# A minibinder interface with Dscam2

A histidine in a loop provides the only aromatic side chain at a site otherwise made largely of valines, threonines and other small or polar residues. The site belongs to the target, Down syndrome cell adhesion molecule-like protein Dscam2 from Entelegynae, and the binder is a 77-residue minibinder. All structures and outcomes here are predictions from a structural model, plausible but untested by experiment.

Target sequence: MLLRGPKFTLEPPPKVQFSNSSGTAIPCAADGRPTPVITWMKNEGQVIQDILGLRHVRHDGSLVFSPFSPDEYRADIHAATYRCIATNSVGAIASRDINVRASK

Starting binder sequence: ESPLKRFFRENPAIAKKVVYRILREFISREQFEELVKEYKKIGSFEEFLEYLKKKYGIDKEDYEEYIEILKNFFELQ

Co-folded model of the target and the binder:
């Protein structure tokens, strides 16, 4: 049908804090035609990888930080800046920077 | 070149993730990693589509909405 480039419908906030005991999920959603695909990057354009037990991207596009023990804290995961990327055949857009901070 | 193609050329890791997010409904992570290793041996986009159908049972209708994304990915080998 008609094509339309991505536009965020749920853009994450500029700061996200969470406790190690609870974890968190950061939703990101975009509208467009075709339906945009959500991916995530970290500082300087580094595309994130899922890390078992710590961080993954859920099927709905949310970035999920699992609950963790203080010994599992990693600054490069739990004190980093992230961006959500929405992509379709028309183009790609990036969210604002999202400063993520976990309490130890 | 189109803005999407330029974006993929400048961000190949994102391009790979986008294609995986499209195909994960049909193939396993292990099958996707095999595809990424093997697609450079395929000589045309039409043969790539036949590869997806024959190897993984994915018909064009399953991913028709995303065919331009797949084409841009294939063409940047």
């Amino acid at each position: 049908m008609l094509l339309r480039g991505p536009k965020f419908t749920l853009e994450p906030p500029p700061k996200v804090q969470f406790s190690n005991s609870s974890g968190t999920a950061i939703p990101c959603a975009a509208d467009g035609r075709p339906t945009p695909v959500i991916t995530w990057m970290k500082n300087e354009g580094q595309v994130i990888q899922d890390i078992l037990g710590l961080r993954h991207v859920r099927h709905d596009g949310s970035l999920v930080f699992s609950p963790f023990s203080p010994d599992e804290y990693r600054a490069d995961i739990h004190a980093a800046t992230y961006r959500c990327i929405a992509t379709n055949s028309v183009g790609a857009i990036a969210s604002r920077d999202i400063n993520v901070r976990a309490s130890k | 070149e189109s803005p999407l193609k330029r974006f993929f050329r400048e961000n190949p890791a994102i391009a790979k993730k986008v294609v995986y997010r499209i195909l994960r409904e049909f193939i396993s992570r292990e099958q996707f990693e095999e595809l990424v290793k093997e697609y450079k041996k395929i000589g045309s986009f039409e043969e790539f589509l036949e590869y997806l159908k024959k190897k993984y049972g994915i018909d064009k209708e399953d991913y028709e909405e995303y065919i331009e994304i797949l084409k841009n990915f294939f063409e940047l080998q």

The binder's second helix runs across target Val47, Met41, Thr87 and Val37 toward the histidine, His59. Its first helix meets target Thr87, Ser89 and Ala92, while a later loop and the fifth helix reach the target loops around Thr35 and Asn88. Each candidate is made from the best design so far and compared with it. Every change is in the binder, and it carries forward only when the candidate ranks better.

## The second helix and the periphery

The first candidate changes isoleucine 14 to leucine and glutamate 68 to asparagine. Ile14, in the second helix, rests against target Met41 and Val47, while Glu68, in the fifth, grazes target Ser89. The pair ranks about the same as the start. Leu14 keeps both partners and adds target Ile85, and Asn68 remains marginal, suggesting that position 14 accepts another aliphatic side chain of the same size.

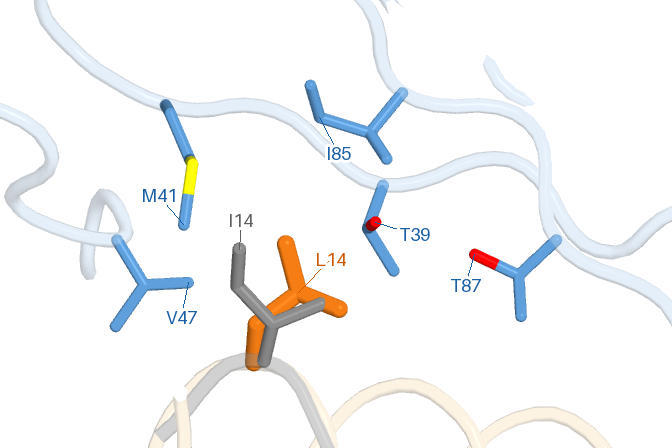
Isoleucine 14 to leucine, with the old side chain in gray, the new one in orange and target residues, including Met41, Val47 and Ile85, in blue. These views use one predicted model apiece and draw its polar contacts as dashes; the discussion ignores those that don't recur across predictions.

Glutamate 65 to glycine removes a loop side chain that lies against target Pro34 and hydrogen-bonds to the backbone of target Thr35. Predicted binding is weaker. The model cannot place Gly65 reliably, so the cause is uncertain, though glycine may make this loop too flexible.

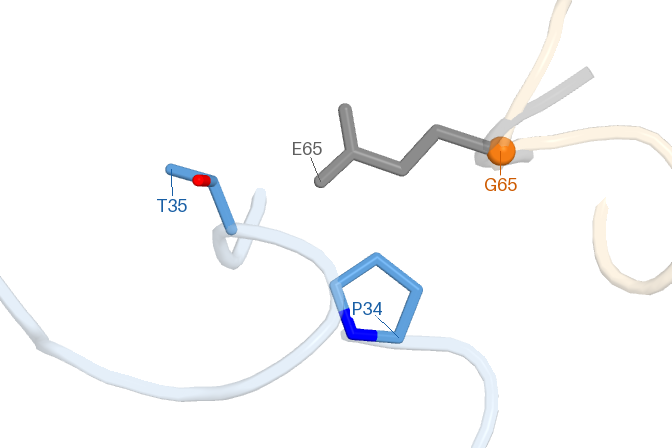
Glutamate 65 to glycine, beside target Pro34 and Thr35.

In the third helix, arginine 29 to methionine replaces a residue that only brushes target Gln49. The ranking hardly moves. Met29 makes no lasting contact with the target, and the arginine probably contributes little.

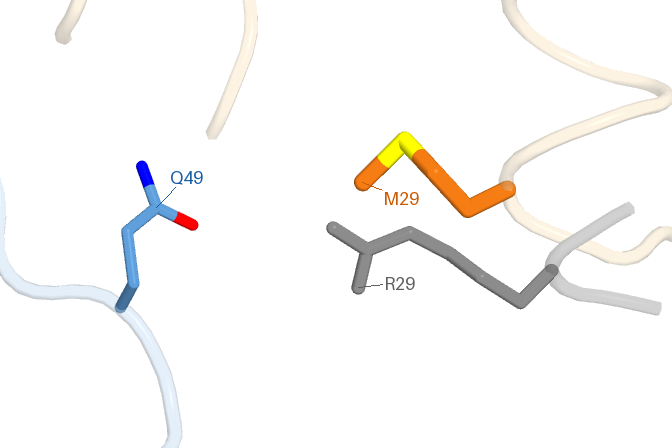
Arginine 29 to methionine, near target Gln49.

Glutamate 25 to arginine reverses the charge of a loop residue that hydrogen-bonds to target His59. The modelled interaction is about as strong as before. Arg25 finds no stable partner, while binder Lys17 gains contact with target Thr39. The lost bond may be minor, or the new contact may offset it.

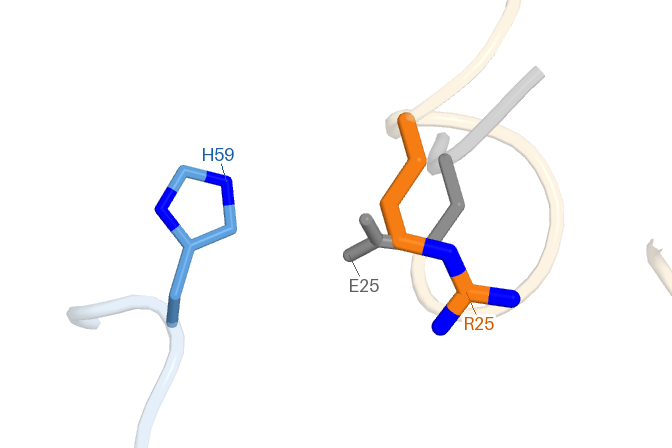
Glutamate 25 to arginine, near target His59.

Glutamate 25 to glutamine replaces the same partner of target His59 with a neutral amide. This candidate also ranks about level. Gln25 does not hold on to the target, and with nothing gained elsewhere, the hydrogen bond appears dispensable.

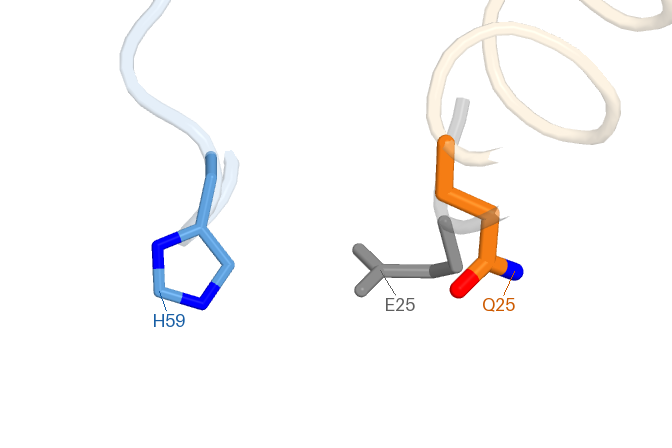
Glutamate 25 to glutamine, near target His59.

## The second helix across the target strands

Isoleucine 14 to tyrosine puts an aromatic ring where the isoleucine meets target Met41 and Val47. The candidate ranks far worse. Tyr14 has no well-defined placement in the model. Since leucine is tolerated here, a likely explanation is that tyrosine is too bulky or too polar for this hydrophobic patch.

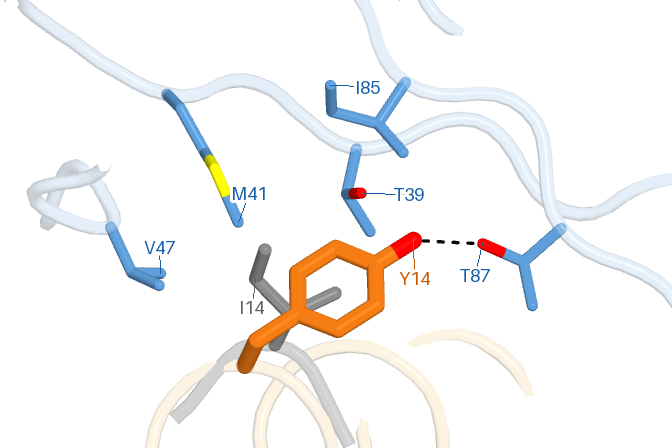
Isoleucine 14 to tyrosine, among target Met41, Val47 and Ile85.

Arginine 21 to phenylalanine exchanges a flexible, charged side chain lying on target Val37 for a hydrophobic ring. Predicted binding is essentially unchanged. Phe21 spreads over target Val37, Ile38, Thr39 and Val57, and binder Lys17 reaches Thr39, but binder Ile22 loses Val37. These gains and losses may cancel.

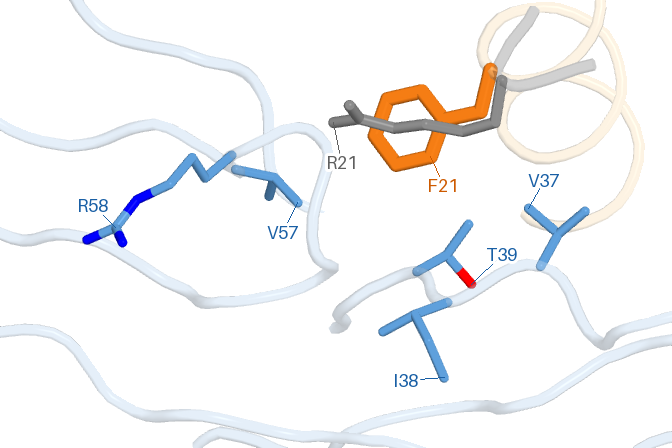
Arginine 21 to phenylalanine, with target Val37, Ile38, Thr39 and Val57.

Lysine 17 to glutamate reverses a charge in the second helix. The lysine leans on target Val47 and hydrogen-bonds to target Gln49 and the backbone of Ile48. The modelled interaction gets much stronger, and this becomes the best design so far. Glu17 sits against target Thr39 and Val47 without either hydrogen bond, and binder Ile69 loses target Ser89. These contacts do not explain so large a gain. One possibility is that glutamate eases repulsion along a helix face that also carries binder Arg21 and Arg24.

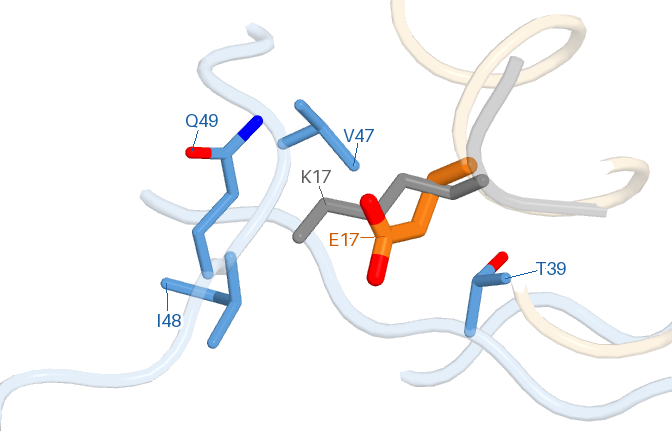
Lysine 17 to glutamate, with target Thr39, Val47, Ile48 and Gln49.

## The target loops around His59, Thr35 and Gln49

The next candidate combines arginine 24 to glutamine with aspartate 59 to lysine. Binder Arg24 lies against target His59 and hydrogen-bonds to its side chain and backbone, whereas binder Asp59, in a loop, has no consistent target contact. The candidate ranks better, and both changes carry forward. Neither new residue engages the target steadily in this model. The gain may reflect a more favorable distribution of charge, but it cannot be assigned to either change alone.

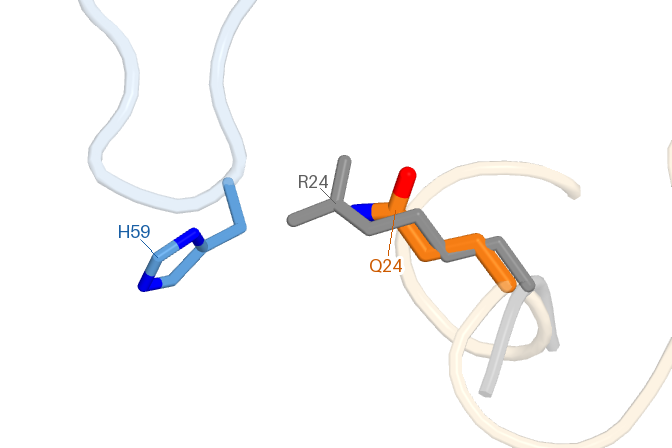
Arginine 24 to glutamine, near target His59.

Tyrosine 66 to isoleucine alters a loop residue that hydrogen-bonds to the backbone of target Thr35 and rests on target Val37. Predicted binding is far weaker. Ile66 makes no stable contact, and neighboring Glu65 loses its hydrogen bonds to target Thr35, although binder Ile69 regains target Ser89. Tyrosine probably anchors this loop, with a reach and a hydroxyl group that isoleucine lacks.

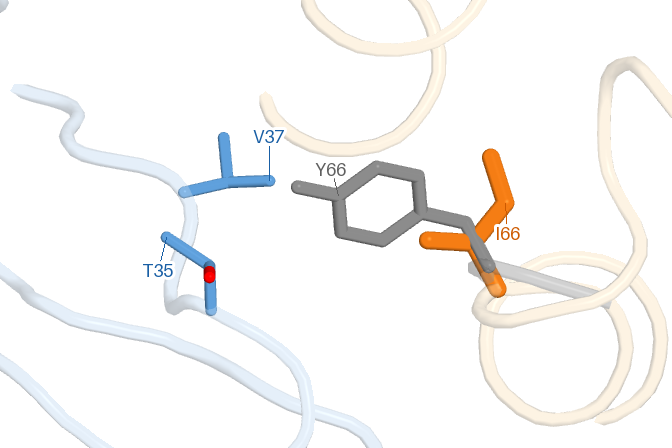
Tyrosine 66 to isoleucine, beside target Thr35 and Val37.

Arginine 29 to lysine keeps the positive charge on a residue at the fringe of target Gln49. The candidate ranks about the same. Like methionine before it, Lys29 has no settled target contact, consistent with a peripheral position.

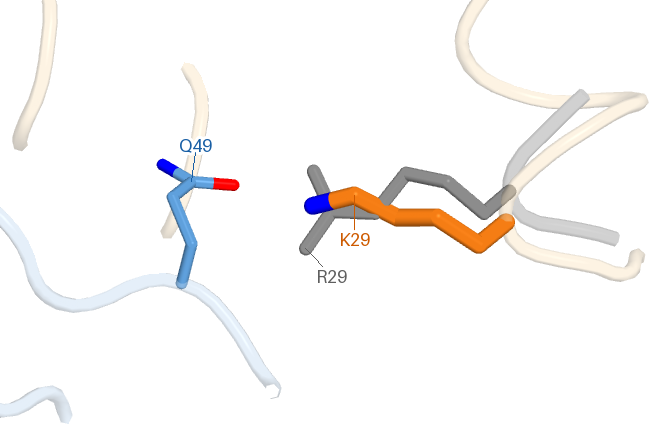
Arginine 29 to lysine, near target Gln49.

Glutamate 65 to threonine shortens a residue that now touches target Pro34 and hydrogen-bonds to both the backbone and side chain of target Thr35. The modelled interaction holds steady. Thr65 only grazes Pro34, so those bonds seem unnecessary. The earlier penalty for glycine therefore more likely reflects loop flexibility than lost hydrogen bonding.

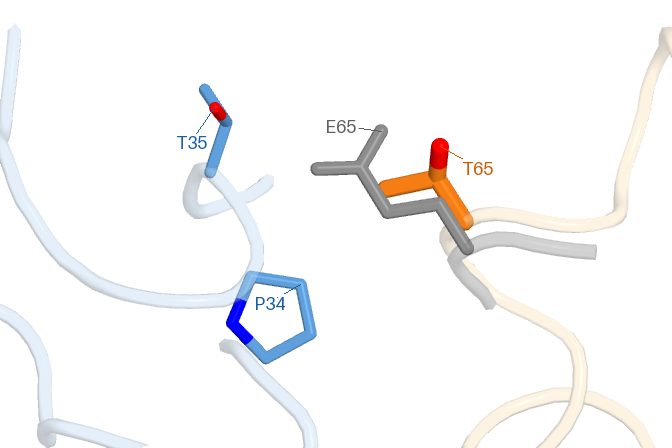
Glutamate 65 to threonine, beside target Pro34 and Thr35.

## The surface from target Val57 to Asn88

Arginine 21 to alanine truncates a side chain that now lies across target Val37 and Val57 and hydrogen-bonds to the Val57 backbone. This ranks worse. Ala21 scarcely reaches Val37, and binder Glu65 loses its bond to the side chain of target Thr35. A methyl group is apparently too small to cover this part of the strands.

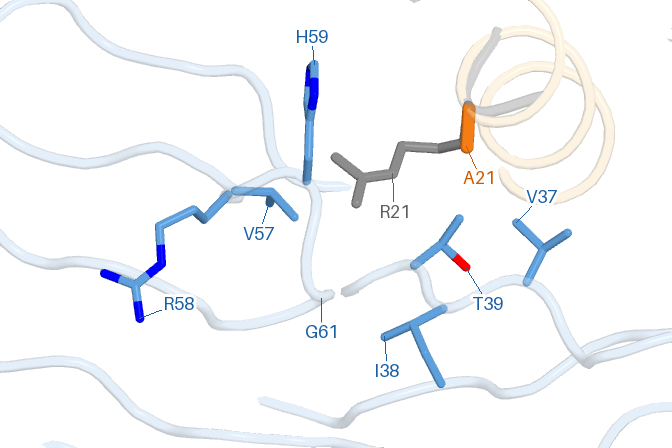
Arginine 21 to alanine, with target Val37, Thr39, Val57 and His59.

In the fifth helix, isoleucine 69 to leucine moves the branch point of a side chain that contacts target Asn88. Predicted binding is stronger, and Leu69 joins the best design so far. It still contacts Asn88, while binder Phe8 loses target Thr87, so the contacts offer no clear explanation. Leucine favors helices more than isoleucine does and may stabilize this segment or fit the surface better.

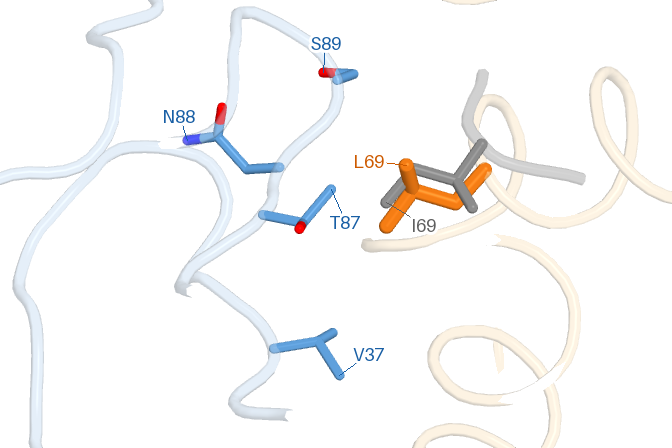
Isoleucine 69 to leucine, with target Val37, Thr87, Asn88 and Ser89.

Glutamine 24 to asparagine and leucine 69 to threonine come together in the next candidate. In the best design so far, Gln24 touches and hydrogen-bonds to target His59, and Leu69 meets target Asn88. The modelled interaction gets much weaker. Asn24 loses its hold, Thr69 only skims target Asn88 and Ser89, and binder Phe8 regains target Thr87. Both shorter side chains reach less far and are generally poorer helix formers, but their effects cannot be separated.

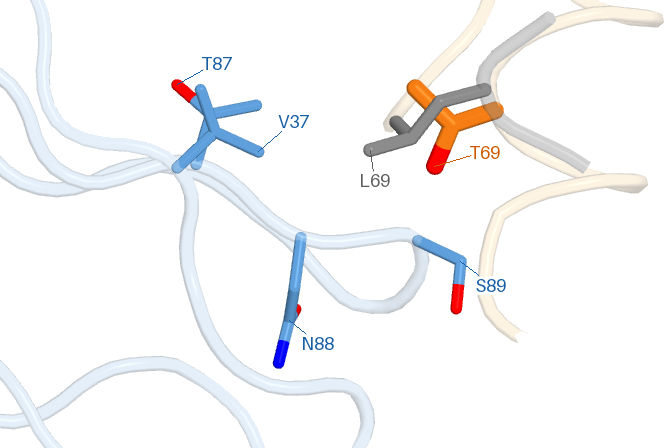
Leucine 69 to threonine, with target Val37, Thr87, Asn88 and Ser89.

## The second helix near target Asp50 and Val37

Glutamine 24 to lysine puts a positive charge in place of the amide bonded to target His59. The ranking stays about level. Lys24 lightly touches target Asp50 and Val57, binder Glu25 loses its bond to His59, and binder Arg29 settles against target Gln49. Hydrogen bonds to the histidine again appear optional.

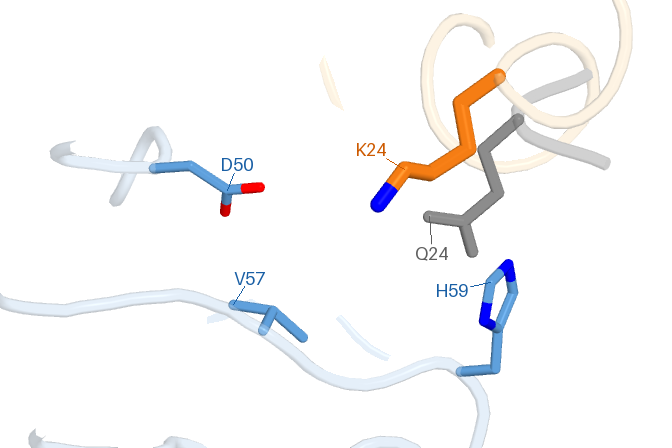
Glutamine 24 to lysine, with target Asp50, Val57 and His59.

Arginine 21 to phenylalanine is now made in the updated binder. Here Arg21 covers target Val37 and Val57, hydrogen-bonds to the Val57 backbone and forms a salt bridge with target Asp50. This time the candidate ranks far worse. Phe21 contacts target Val37 and His59, and binder Glu25 loses its bond to His59. The same change is neutral in the starting design, where arginine touches only Val37, so the cost probably comes from losing polar interactions that the arginine has since acquired.

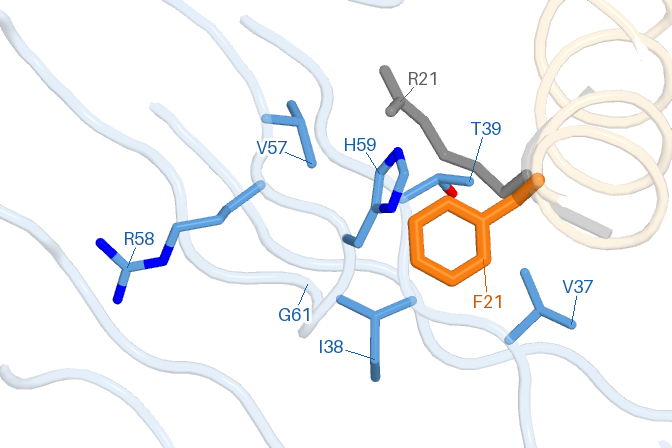
Arginine 21 to phenylalanine, with target Val37, Val57 and His59.

Valine 18 to isoleucine adds a carbon to a side chain seated on target Val37 and Thr87. Predicted binding is about the same, so valine stays. Ile18 keeps both partners, suggesting room for a slightly larger aliphatic group but no benefit from it.

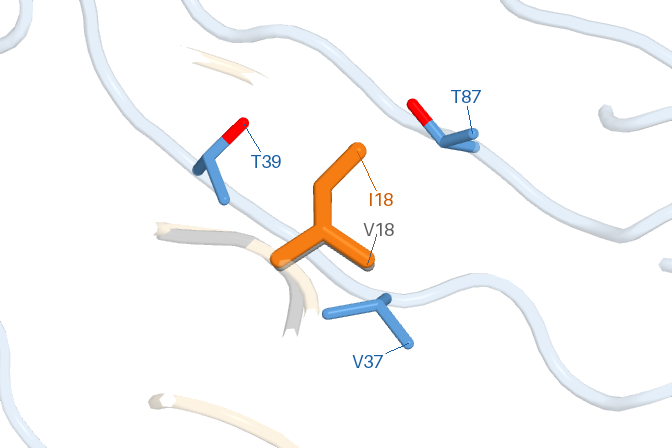
Valine 18 to isoleucine, with target Val37, Thr39 and Thr87.

## The whole interface

The best design overall carries lysine 17 to glutamate, arginine 24 to glutamine, aspartate 59 to lysine and isoleucine 69 to leucine. It ranks far better than the start, and its interface is predicted with confidence.

Final binder sequence: ESPLKRFFRENPAIAKEVVYRILQEFISREQFEELVKEYKKIGSFEEFLEYLKKKYGIKKEDYEEYIELLKNFFELQ

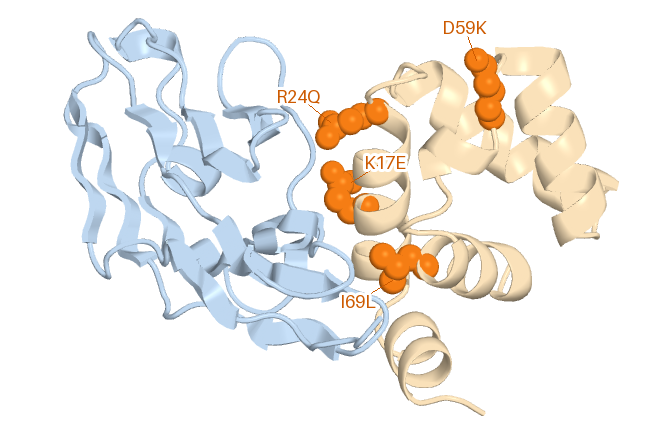
The final complex, with the target in pale blue, the binder in pale orange and the side chains that differ from the start as orange spheres.

The predictions favor a binder helix that lays moderately sized aliphatic side chains on the target strands: isoleucine or leucine at position 14 against target Met41, and valine or isoleucine at 18 against target Val37 and Thr87. On that helix, they strongly prefer glutamate to lysine at 17, beside target Thr39 and Val47. In the final setting they also favor arginine at 21, which can cover target Val37 and Val57 while pairing with Asp50.

Away from that helix, the predictions favor tyrosine at binder position 66, spanning target Thr35 and Val37, and leucine at 69 against target Asn88. Binder Gln24 and Lys59 are supported as a pair, although lysine serves about equally at 24. Binder positions 25 and 29 tolerate the replacements tried, and 65 accepts glutamate or threonine.

For predicted binding, the binder residues to avoid are tyrosine at 14, glycine at 65, isoleucine at 66, and asparagine at 24 combined with threonine at 69. Alanine and phenylalanine are also disfavored at 21 once the arginine there has polar partners on the target.